# Minibinder variants against Cas2

The target is the bacterial CRISPR-associated endoribonuclease Cas2.

Target sequence: MKANYLVCYDIRDEKRLVKVYQCMRRWGLHIQYSVFYCRLTRHELIELKDKLETLIDQRKDDVRVYPLPESMKVTIMGRGDRILEGVDIFLS

Starting binder sequence: SRAAARAFRAVDQVKADIRREMRENPGDKKRHYRILNKGSRKLVRLLDEVTENPEDYGEDLDDVIQYIFNGFVFIGRQFDAVARAN

Folding the sequences together gives this model.
């Protein structure tokens, strides 16, 4: 059974950030910079958490996973897959 | 609830601050990205507060979370618009 999640992250290193972004693109819909919407089974959520742990520096980086209401309305699913410049925005 | 009302206003304020920045500083991508990132961090902190204290929101909890999510969607649309502007 799939459930709705919002994944938010703050990655302090540019190389790790790129890897986290590339990972998240395989698992969810990019909403905006460092924020993804995911629809996952419990098993898939565990897999995603395990993968993210291998990519981040737990002392410096922050990853948060928020369960969302099942009744959540997501109106941007088609447009959200246009995630072209998210990684390039960190320079300021 | 009063907590919910404050949360709705907090999301509205983030959106208003972004709109003001875009209006007052047209074409300044550096400022636009800065206010968008700041807004995103404010929404994350708000979502943190809501999920840590769900009882403060009572029957409004799901509506507040939806409103915060819609705030993230708004910010994403602004990022897209800034990225496309020359």
């Amino acid at each position: 059974m799939k459930a709705n999640y919002l994944v938010c992250y703050d990655i302090r290193d540019e190389k790790r950030l790129v890897k986290v972004y590339q990972c998240m693109r395989r698992w969810g819909l990019h909403i905006q910079y460092s924020v993804f919407y995911c629809r996952l089974t419990r098993h898939e959520l565990i897999e995603l958490k395990d993968k993210l742990e291998t990519l981040i520096d737990q002392r410096k980086d922050d990853v948060r996973v928020y369960p969302l209401p099942e009744s959540m309305k997501v109106t941007i699913m088609g447009r959200g897959d246009r995630i072209l410049e998210g990684v390039d925005i960190f320079l300021s | 609830s009063r907590a919910a009302a404050r949360a709705f206003r907090a999301v509205d304020q983030v959106k208003a601050d972004i709109r003001r920045e875009m209006r007052e500083n047209p074409g300044d991508k550096k400022r636009h990205y800065r206010i968008l990132n700041k807004g995103s961090r404010k929404l994350v902190r708000l979502l943190d507060e809501v999920t840590e204290n769900p009882e403060d929101y009572g029957e409004d909890l799901d509506d507040v979370i939806q409103y915060i999510f819609n705030g993230f969607v708004f910010i994403g649309r602004q990022f897209d618009a800034v990225a496309r502007a020359n």

All structures and binding outcomes here are computed predictions, not measurements.

## Trial 1: F79E

The F79E variant is predicted to bind the target far better than the starting design. In binder helix 3, Phe79 rests against target Tyr33. Glu79 keeps that contact, reaches target Gln32 and hydrogen-bonds to the Tyr33 backbone. A phenyl ring cannot form this bond, which plausibly explains the gain. The variant becomes the baseline, the best design so far, on which further changes are made.

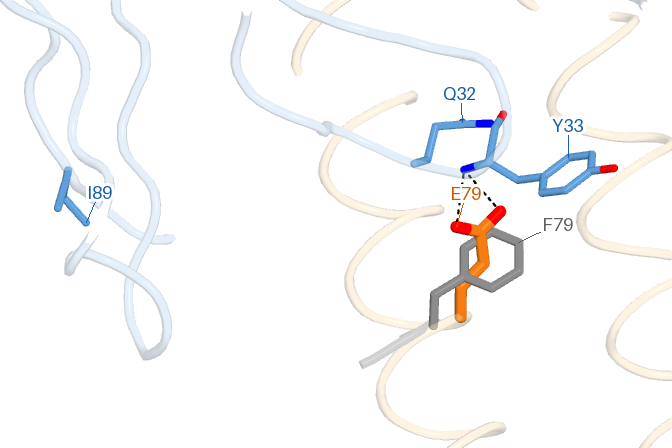
F79E beside target Gln32, Tyr33 and Ile89, with the old side chain in gray, the new one in orange and target residues in blue. Throughout, dashed lines are the polar contacts of just the one model drawn; some don't hold up in repeat predictions, and the text doesn't count them.

## Trial 2: F72D

The predicted outcome of F72D is a large loss in target engagement. Phe72, in binder helix 3, lies against target strand residues Leu6, Gln32 and Val35, while the aspartate variant cannot be placed reliably. A short, charged side chain probably suits this largely nonpolar patch poorly, since burying it means stripping away its water. Phe72 stays.

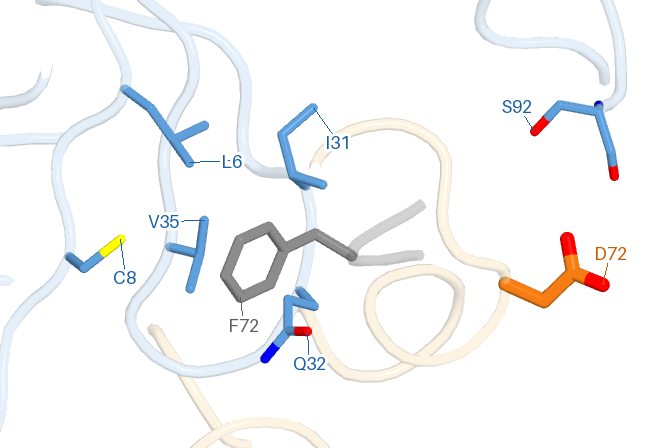
F72D laid onto the earlier design's pose, near target Leu6, Gln32 and Val35.

## Trial 3: T51Y

T51Y is probably a neutral change for modelled binding. Thr51, in binder helix 2, touches target Tyr66. Tyr51 does too, and adds packing and a backbone hydrogen bond with target Pro67, while binder Asp80 gains a salt bridge to target Arg82. The extra contacts bring no evident benefit, and the change is not kept.

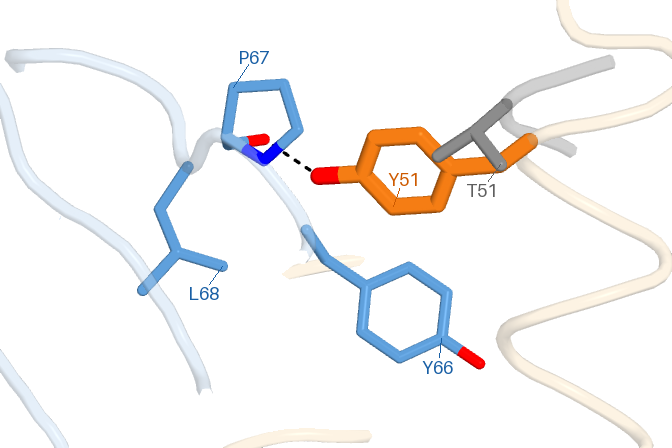
T51Y with target Tyr66, Pro67 and Leu68.

## Trial 4: F69N

After F69N, the binder is expected to show a large loss in affinity relative to the baseline. Phe69, in binder helix 3, sits among target Leu6, Ile31, Tyr37, Met72 and Val74. With asparagine, no dependable binding arrangement emerges. A polar amide is likely a poor match for this hydrophobic surface, and the baseline keeps Phe69.

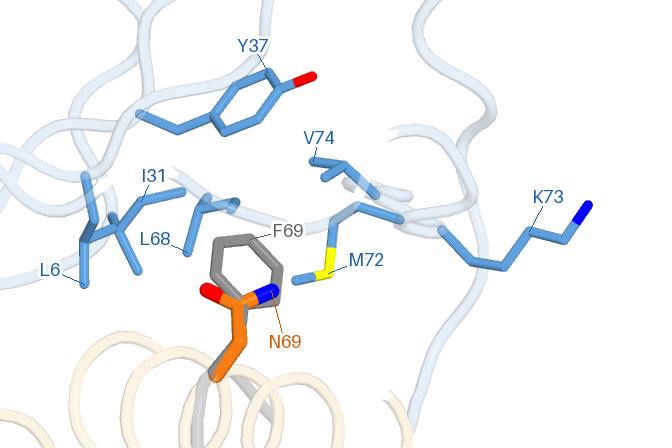
F69N superimposed on the earlier design's pose, with target Leu6, Ile31, Tyr37, Met72 and Val74.

## Trial 5: E79D

Here E79D sharply lowers predicted binding. Binder Asp79 hydrogen-bonds to target Tyr33, but lacks glutamate's bond to that residue's backbone and its packing against target Gln32 and Tyr33. The binder shifts, bringing its Val73 against target Ile89. Aspartate has the same charge and is one methylene shorter, so reach appears to matter. Glu79 is retained.

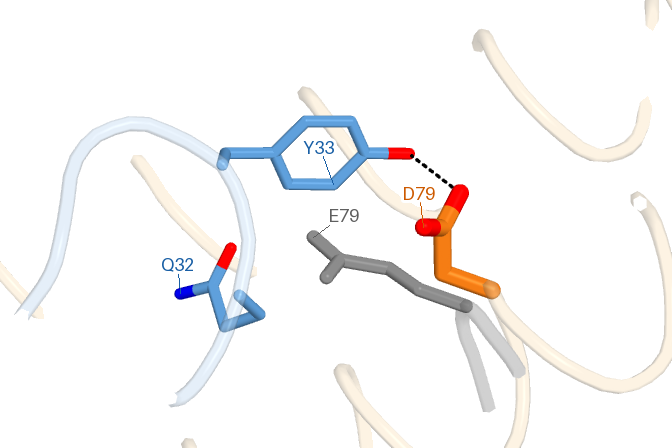
E79D next to target Gln32 and Tyr33.

## Trial 6: D48W

The D48W variant is predicted to bind far worse than the baseline. Asp48, in binder helix 2, lies against target Arg64 and Tyr66, forming a salt bridge with the first and a hydrogen bond with the second. The tryptophan variant's placement is uncertain. Its bulky, uncharged ring cannot replace the ion pair and may crowd the site, so Asp48 stays.

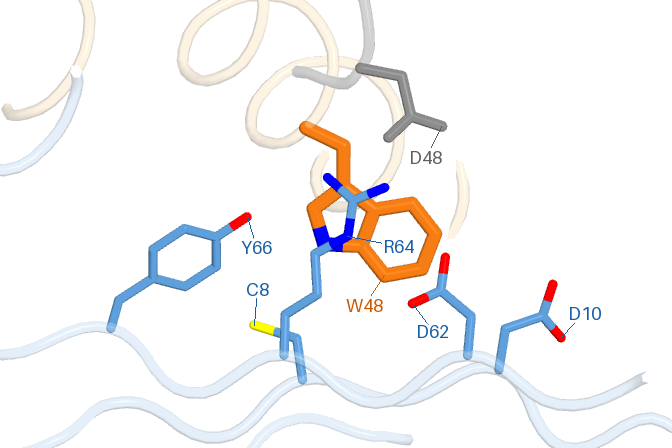
D48W with target residues including Cys8, Arg64 and Tyr66.

## Trial 7: N37R

For N37R, the computed outcome is an improvement in target engagement. Asn37, in binder helix 2, has no consistent partner, whereas Arg37 lies against target Tyr33. Arginine's length and flat guanidinium group suit an aromatic neighbor, which may explain the gain. Elsewhere, binder Asp80 gains a salt bridge to target Arg82, while binder Asp48 and Thr51 lose their packing against target Arg64 and Tyr66, respectively. N37R joins F79E in the baseline.

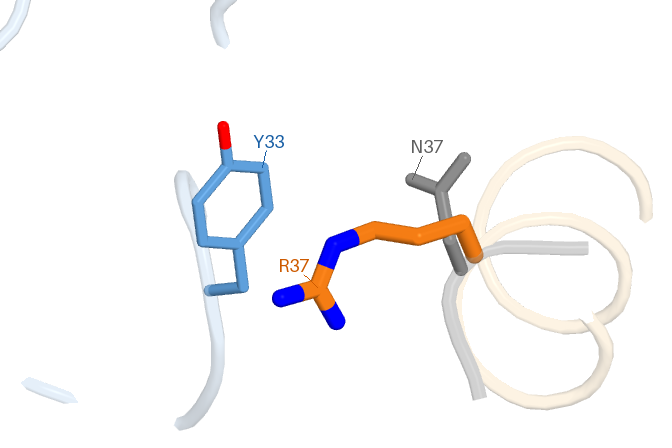
N37R beside target Tyr33.

## Trial 8: S40T

By prediction, S40T probably makes no difference to binding. Serine and threonine at this site in binder helix 2 both hydrogen-bond to target Gln32. The shared hydroxyl seems to do the work, with the extra methyl group merely tolerated. The baseline keeps Ser40.

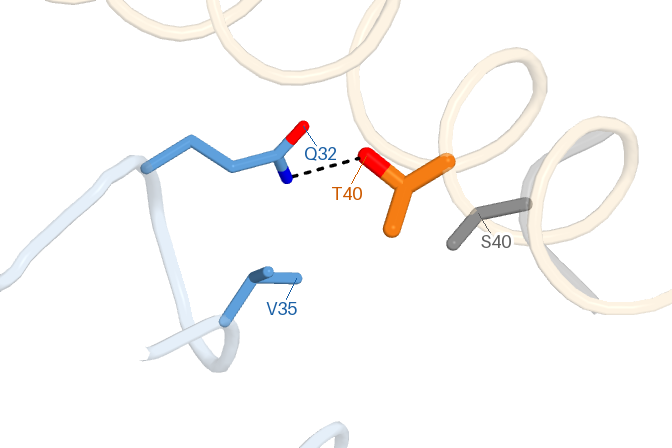
S40T with target Gln32 and Val35.

## Trial 9: E79K

After E79K, expected affinity falls far below the baseline. Binder Lys79 still touches target Tyr33 but loses the backbone hydrogen bond and the contact with target Gln32. The pose moves: binder Leu36 and Ile75 meet target Tyr33, binder Thr51 regains target Tyr66, and binder Asp80 loses its salt bridge. Lysine's charged amine cannot accept a hydrogen bond, a likely reason it cannot stand in for glutamate. The change is dropped.

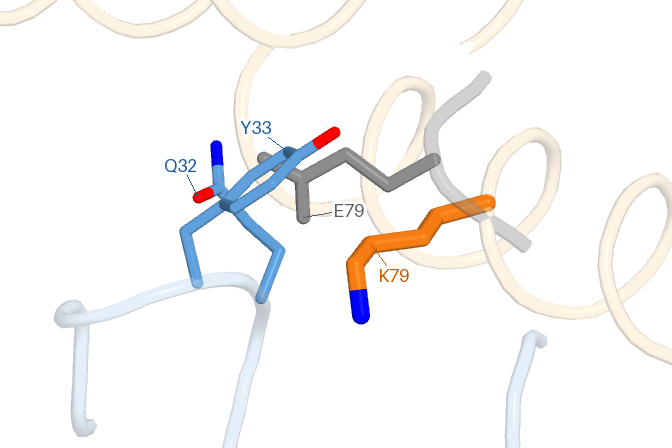
E79K near target Gln32 and Tyr33.

## Trial 10: E79N

Here E79N greatly reduces modelled binding. Like aspartate, binder Asn79 hydrogen-bonds to target Tyr33 without reproducing glutamate's backbone bond or packing. Binder Thr51 regains target Tyr66, and binder Val44 loses target Arg64. Polarity alone seems insufficient at position 79, where length and a carboxylate are probably both needed. Glu79 remains.

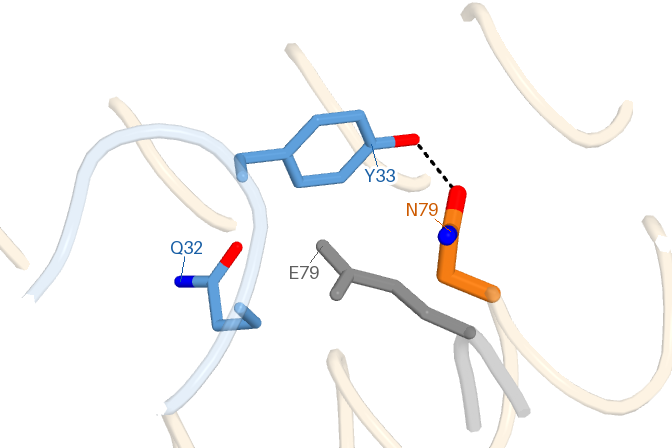
E79N alongside target Gln32 and Tyr33.

## Trial 11: L47K

The L47K variant is computed to bind the target far worse. Leu47, in binder helix 2, leans on target Tyr66, and the lysine variant yields no trustworthy pose. Placing a charge against that ring, near positively charged target Arg64, is plausibly costly. Leu47 is retained.

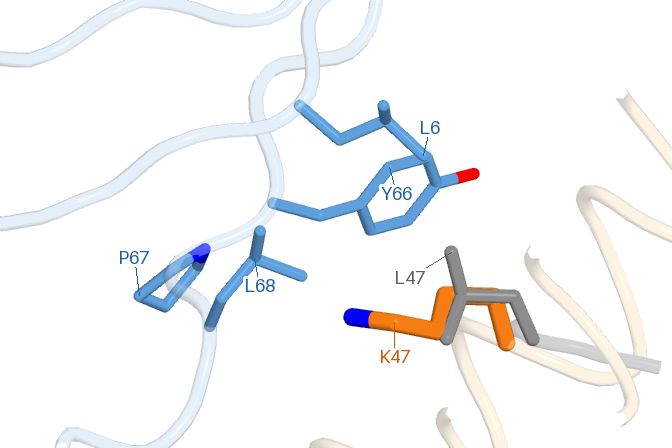
L47K with target Leu6, Tyr66, Pro67 and Leu68.

## Trial 12: I65K

The predicted effect of I65K on target engagement is an improvement. Ile65, in binder helix 3, contacts target Pro69. Lys65 preserves this and adds a hydrogen bond to the backbone of target Pro67, as the pose shifts and binder Thr51 returns to target Tyr66. Lysine probably fits because its hydrocarbon stem can pack while its amine reaches a backbone carbonyl. The baseline now carries F79E, N37R and I65K.

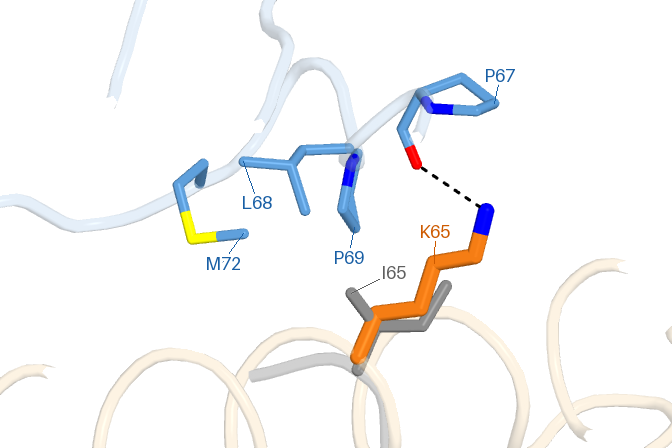
I65K beside target Pro67, Leu68, Pro69 and Met72.

## Trial 13: V44Y

V44Y probably gives a worse binder, according to the prediction. Val44, in binder helix 2, touches target Cys8, and Tyr44 touches both Cys8 and target Val35. The added contact does not explain the loss, though a large ring may fit awkwardly against these strands. Val44 stays.

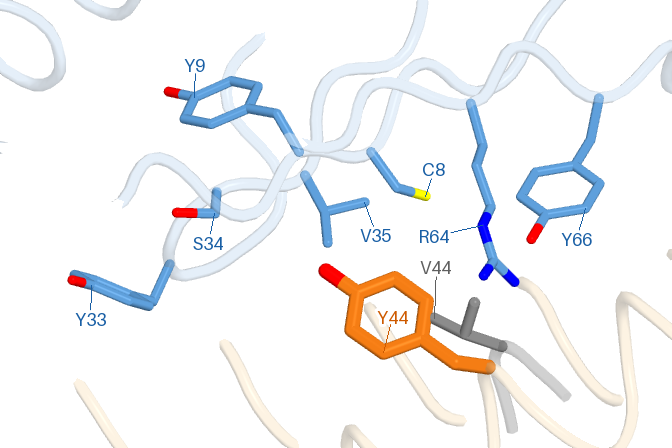
V44Y with target residues including Cys8, Val35 and Arg64.

## Trial 14: F69V

After F69V, the binder is expected to roughly match the baseline in affinity. Binder Val69 keeps target Met72 and picks up Leu68, but gives up the ring's contacts with target Leu6, Ile31, Tyr37 and Val74. Staying nonpolar may be what separates valine from asparagine, although the contacts do not explain why so much packing is dispensable. The change is not carried forward.

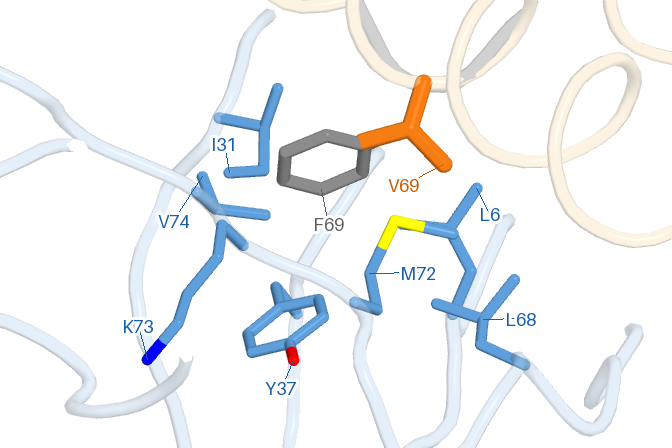
F69V among target Leu6, Ile31, Tyr37, Leu68, Met72 and Val74.

## Trial 15: F69L

Here F69L lowers predicted binding. Of phenylalanine's partners, binder Leu69 retains only target Met72, and binder Gln66 stops packing against target Lys73. Lost packing is an incomplete explanation, because valine also sheds contacts and holds level. Side-chain shape may matter more than size. Phe69 is kept.

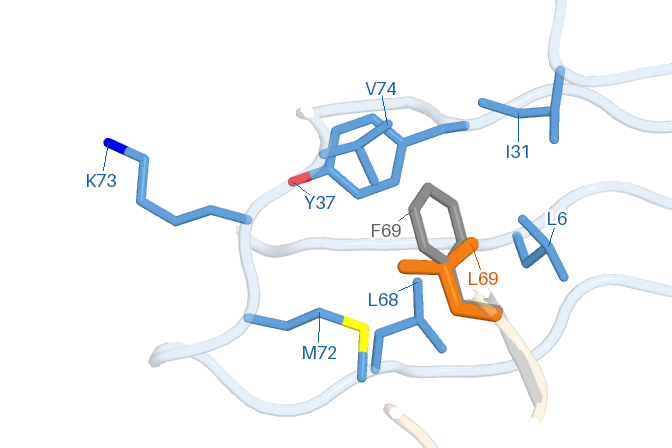
F69L with target Leu6, Ile31, Tyr37, Met72 and Lys73.

## Trial 16: R77E

The R77E variant is predicted to bind about as well as the baseline. Arg77, in binder helix 3, only grazes target Met77, and Glu77 makes no lasting contact. Tolerance of a charge reversal suggests that this position is peripheral. The baseline keeps Arg77.

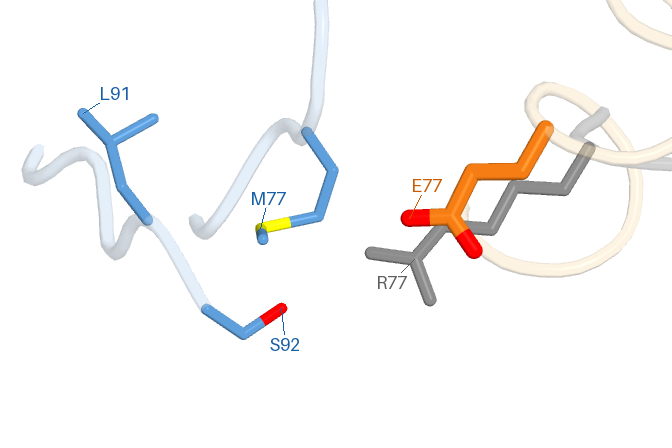
R77E near target Met77, Leu91 and Ser92.

## Trial 17: D62F

The modelled outcome of D62F is a large loss in target engagement. Asp62, in binder helix 3, touches target Pro69, while Phe62 spreads across target loop residues Pro69, Ser71 and Met72. The wider contact does not account for the result, though a small polar residue may better suit this loop. The change is dropped.

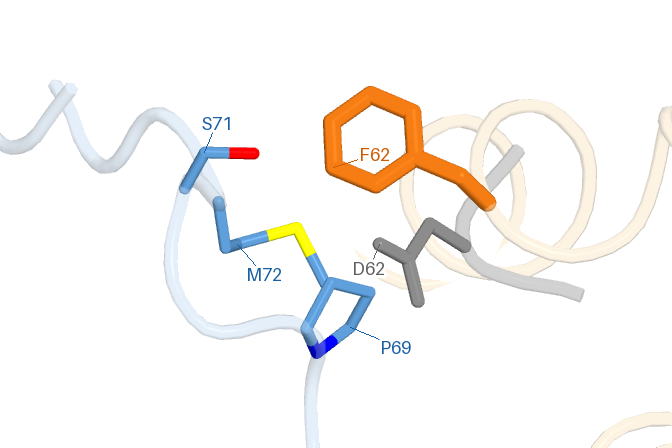
D62F beside target Pro69, Ser71 and Met72.

## Trial 18: F69M

F69M is probably a worse binder than the baseline, as computed. Binder Met69 preserves the contacts with target Leu6, Ile31, Tyr37 and Met72 but loses Val74. Valine also loses target Val74 without penalty, so that alone is unlikely to be the cause. The cost of ordering a flexible chain may contribute. Phe69 remains.

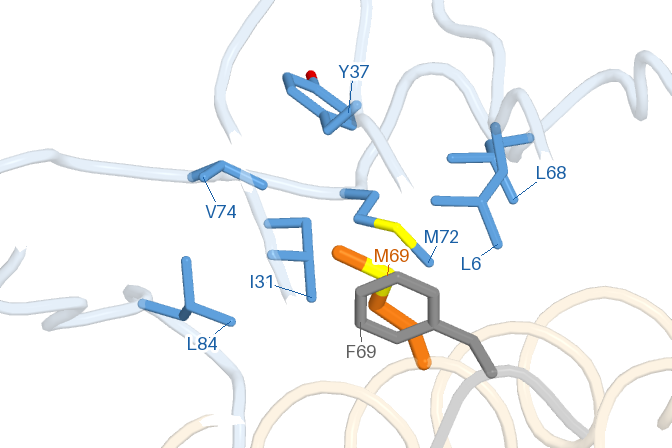
F69M among target Leu6, Ile31, Tyr37, Met72 and Val74.

## Trial 19: V73M

Here V73M keeps predicted binding steady. Val73, in binder helix 3, just brushes target Ile31, while the longer Met73 settles against target Ile31 and Ile76. There appears to be room for a larger nonpolar group but little reward for it, and the change is not adopted.

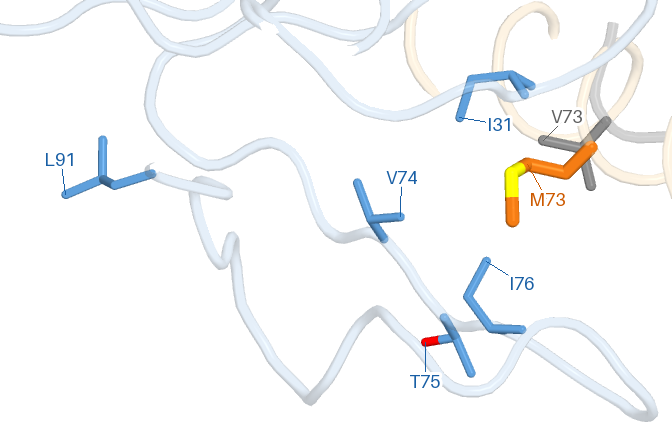
V73M with target residues including Ile31, Val74 and Ile76.

## Final design and target preferences

The best design overall combines N37R, I65K and F79E. It is predicted to bind far better than the starting design, and its interface is modelled with confidence.

Final binder sequence: SRAAARAFRAVDQVKADIRREMRENPGDKKRHYRILRKGSRKLVRLLDEVTENPEDYGEDLDDVKQYIFNGFVFIGRQEDAVARAN

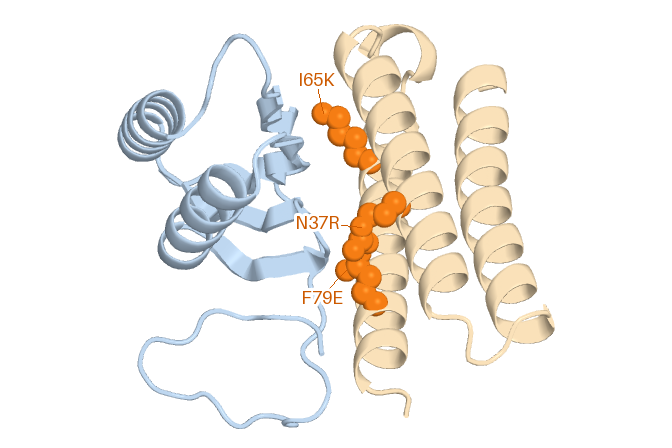
The whole final complex, with the target in pale blue, the binder in pale orange and the side chains changed by N37R, I65K and F79E as orange spheres.

The predictions favor a nonpolar center, with binder Phe72 against target Leu6 and Val35, binder Leu47 against target Tyr66, and compact binder Val44 against target Cys8. Binder position 69 does best with phenylalanine or valine. Leucine and methionine fare worse there, so hydrophobicity alone is not enough.

Around this center, they favor polar side chains that reach specific partners. Binder Glu79 and Lys65 bond to the target backbone at Tyr33 and Pro67, respectively. Binder Asp48 pairs with target Arg64, binder Arg37 lies against target Tyr33, and serine or threonine at binder position 40 bonds to target Gln32.

On the binder, the predictions argue against aspartate at 72, lysine at 47 and asparagine at 69, against shortening Glu79 or reversing its charge, and against the bulky aromatics tried at 44, 48 and 62. Positions 51, 73 and 77 tolerate the changes tried, but extra contact alone is no assurance of better predicted binding.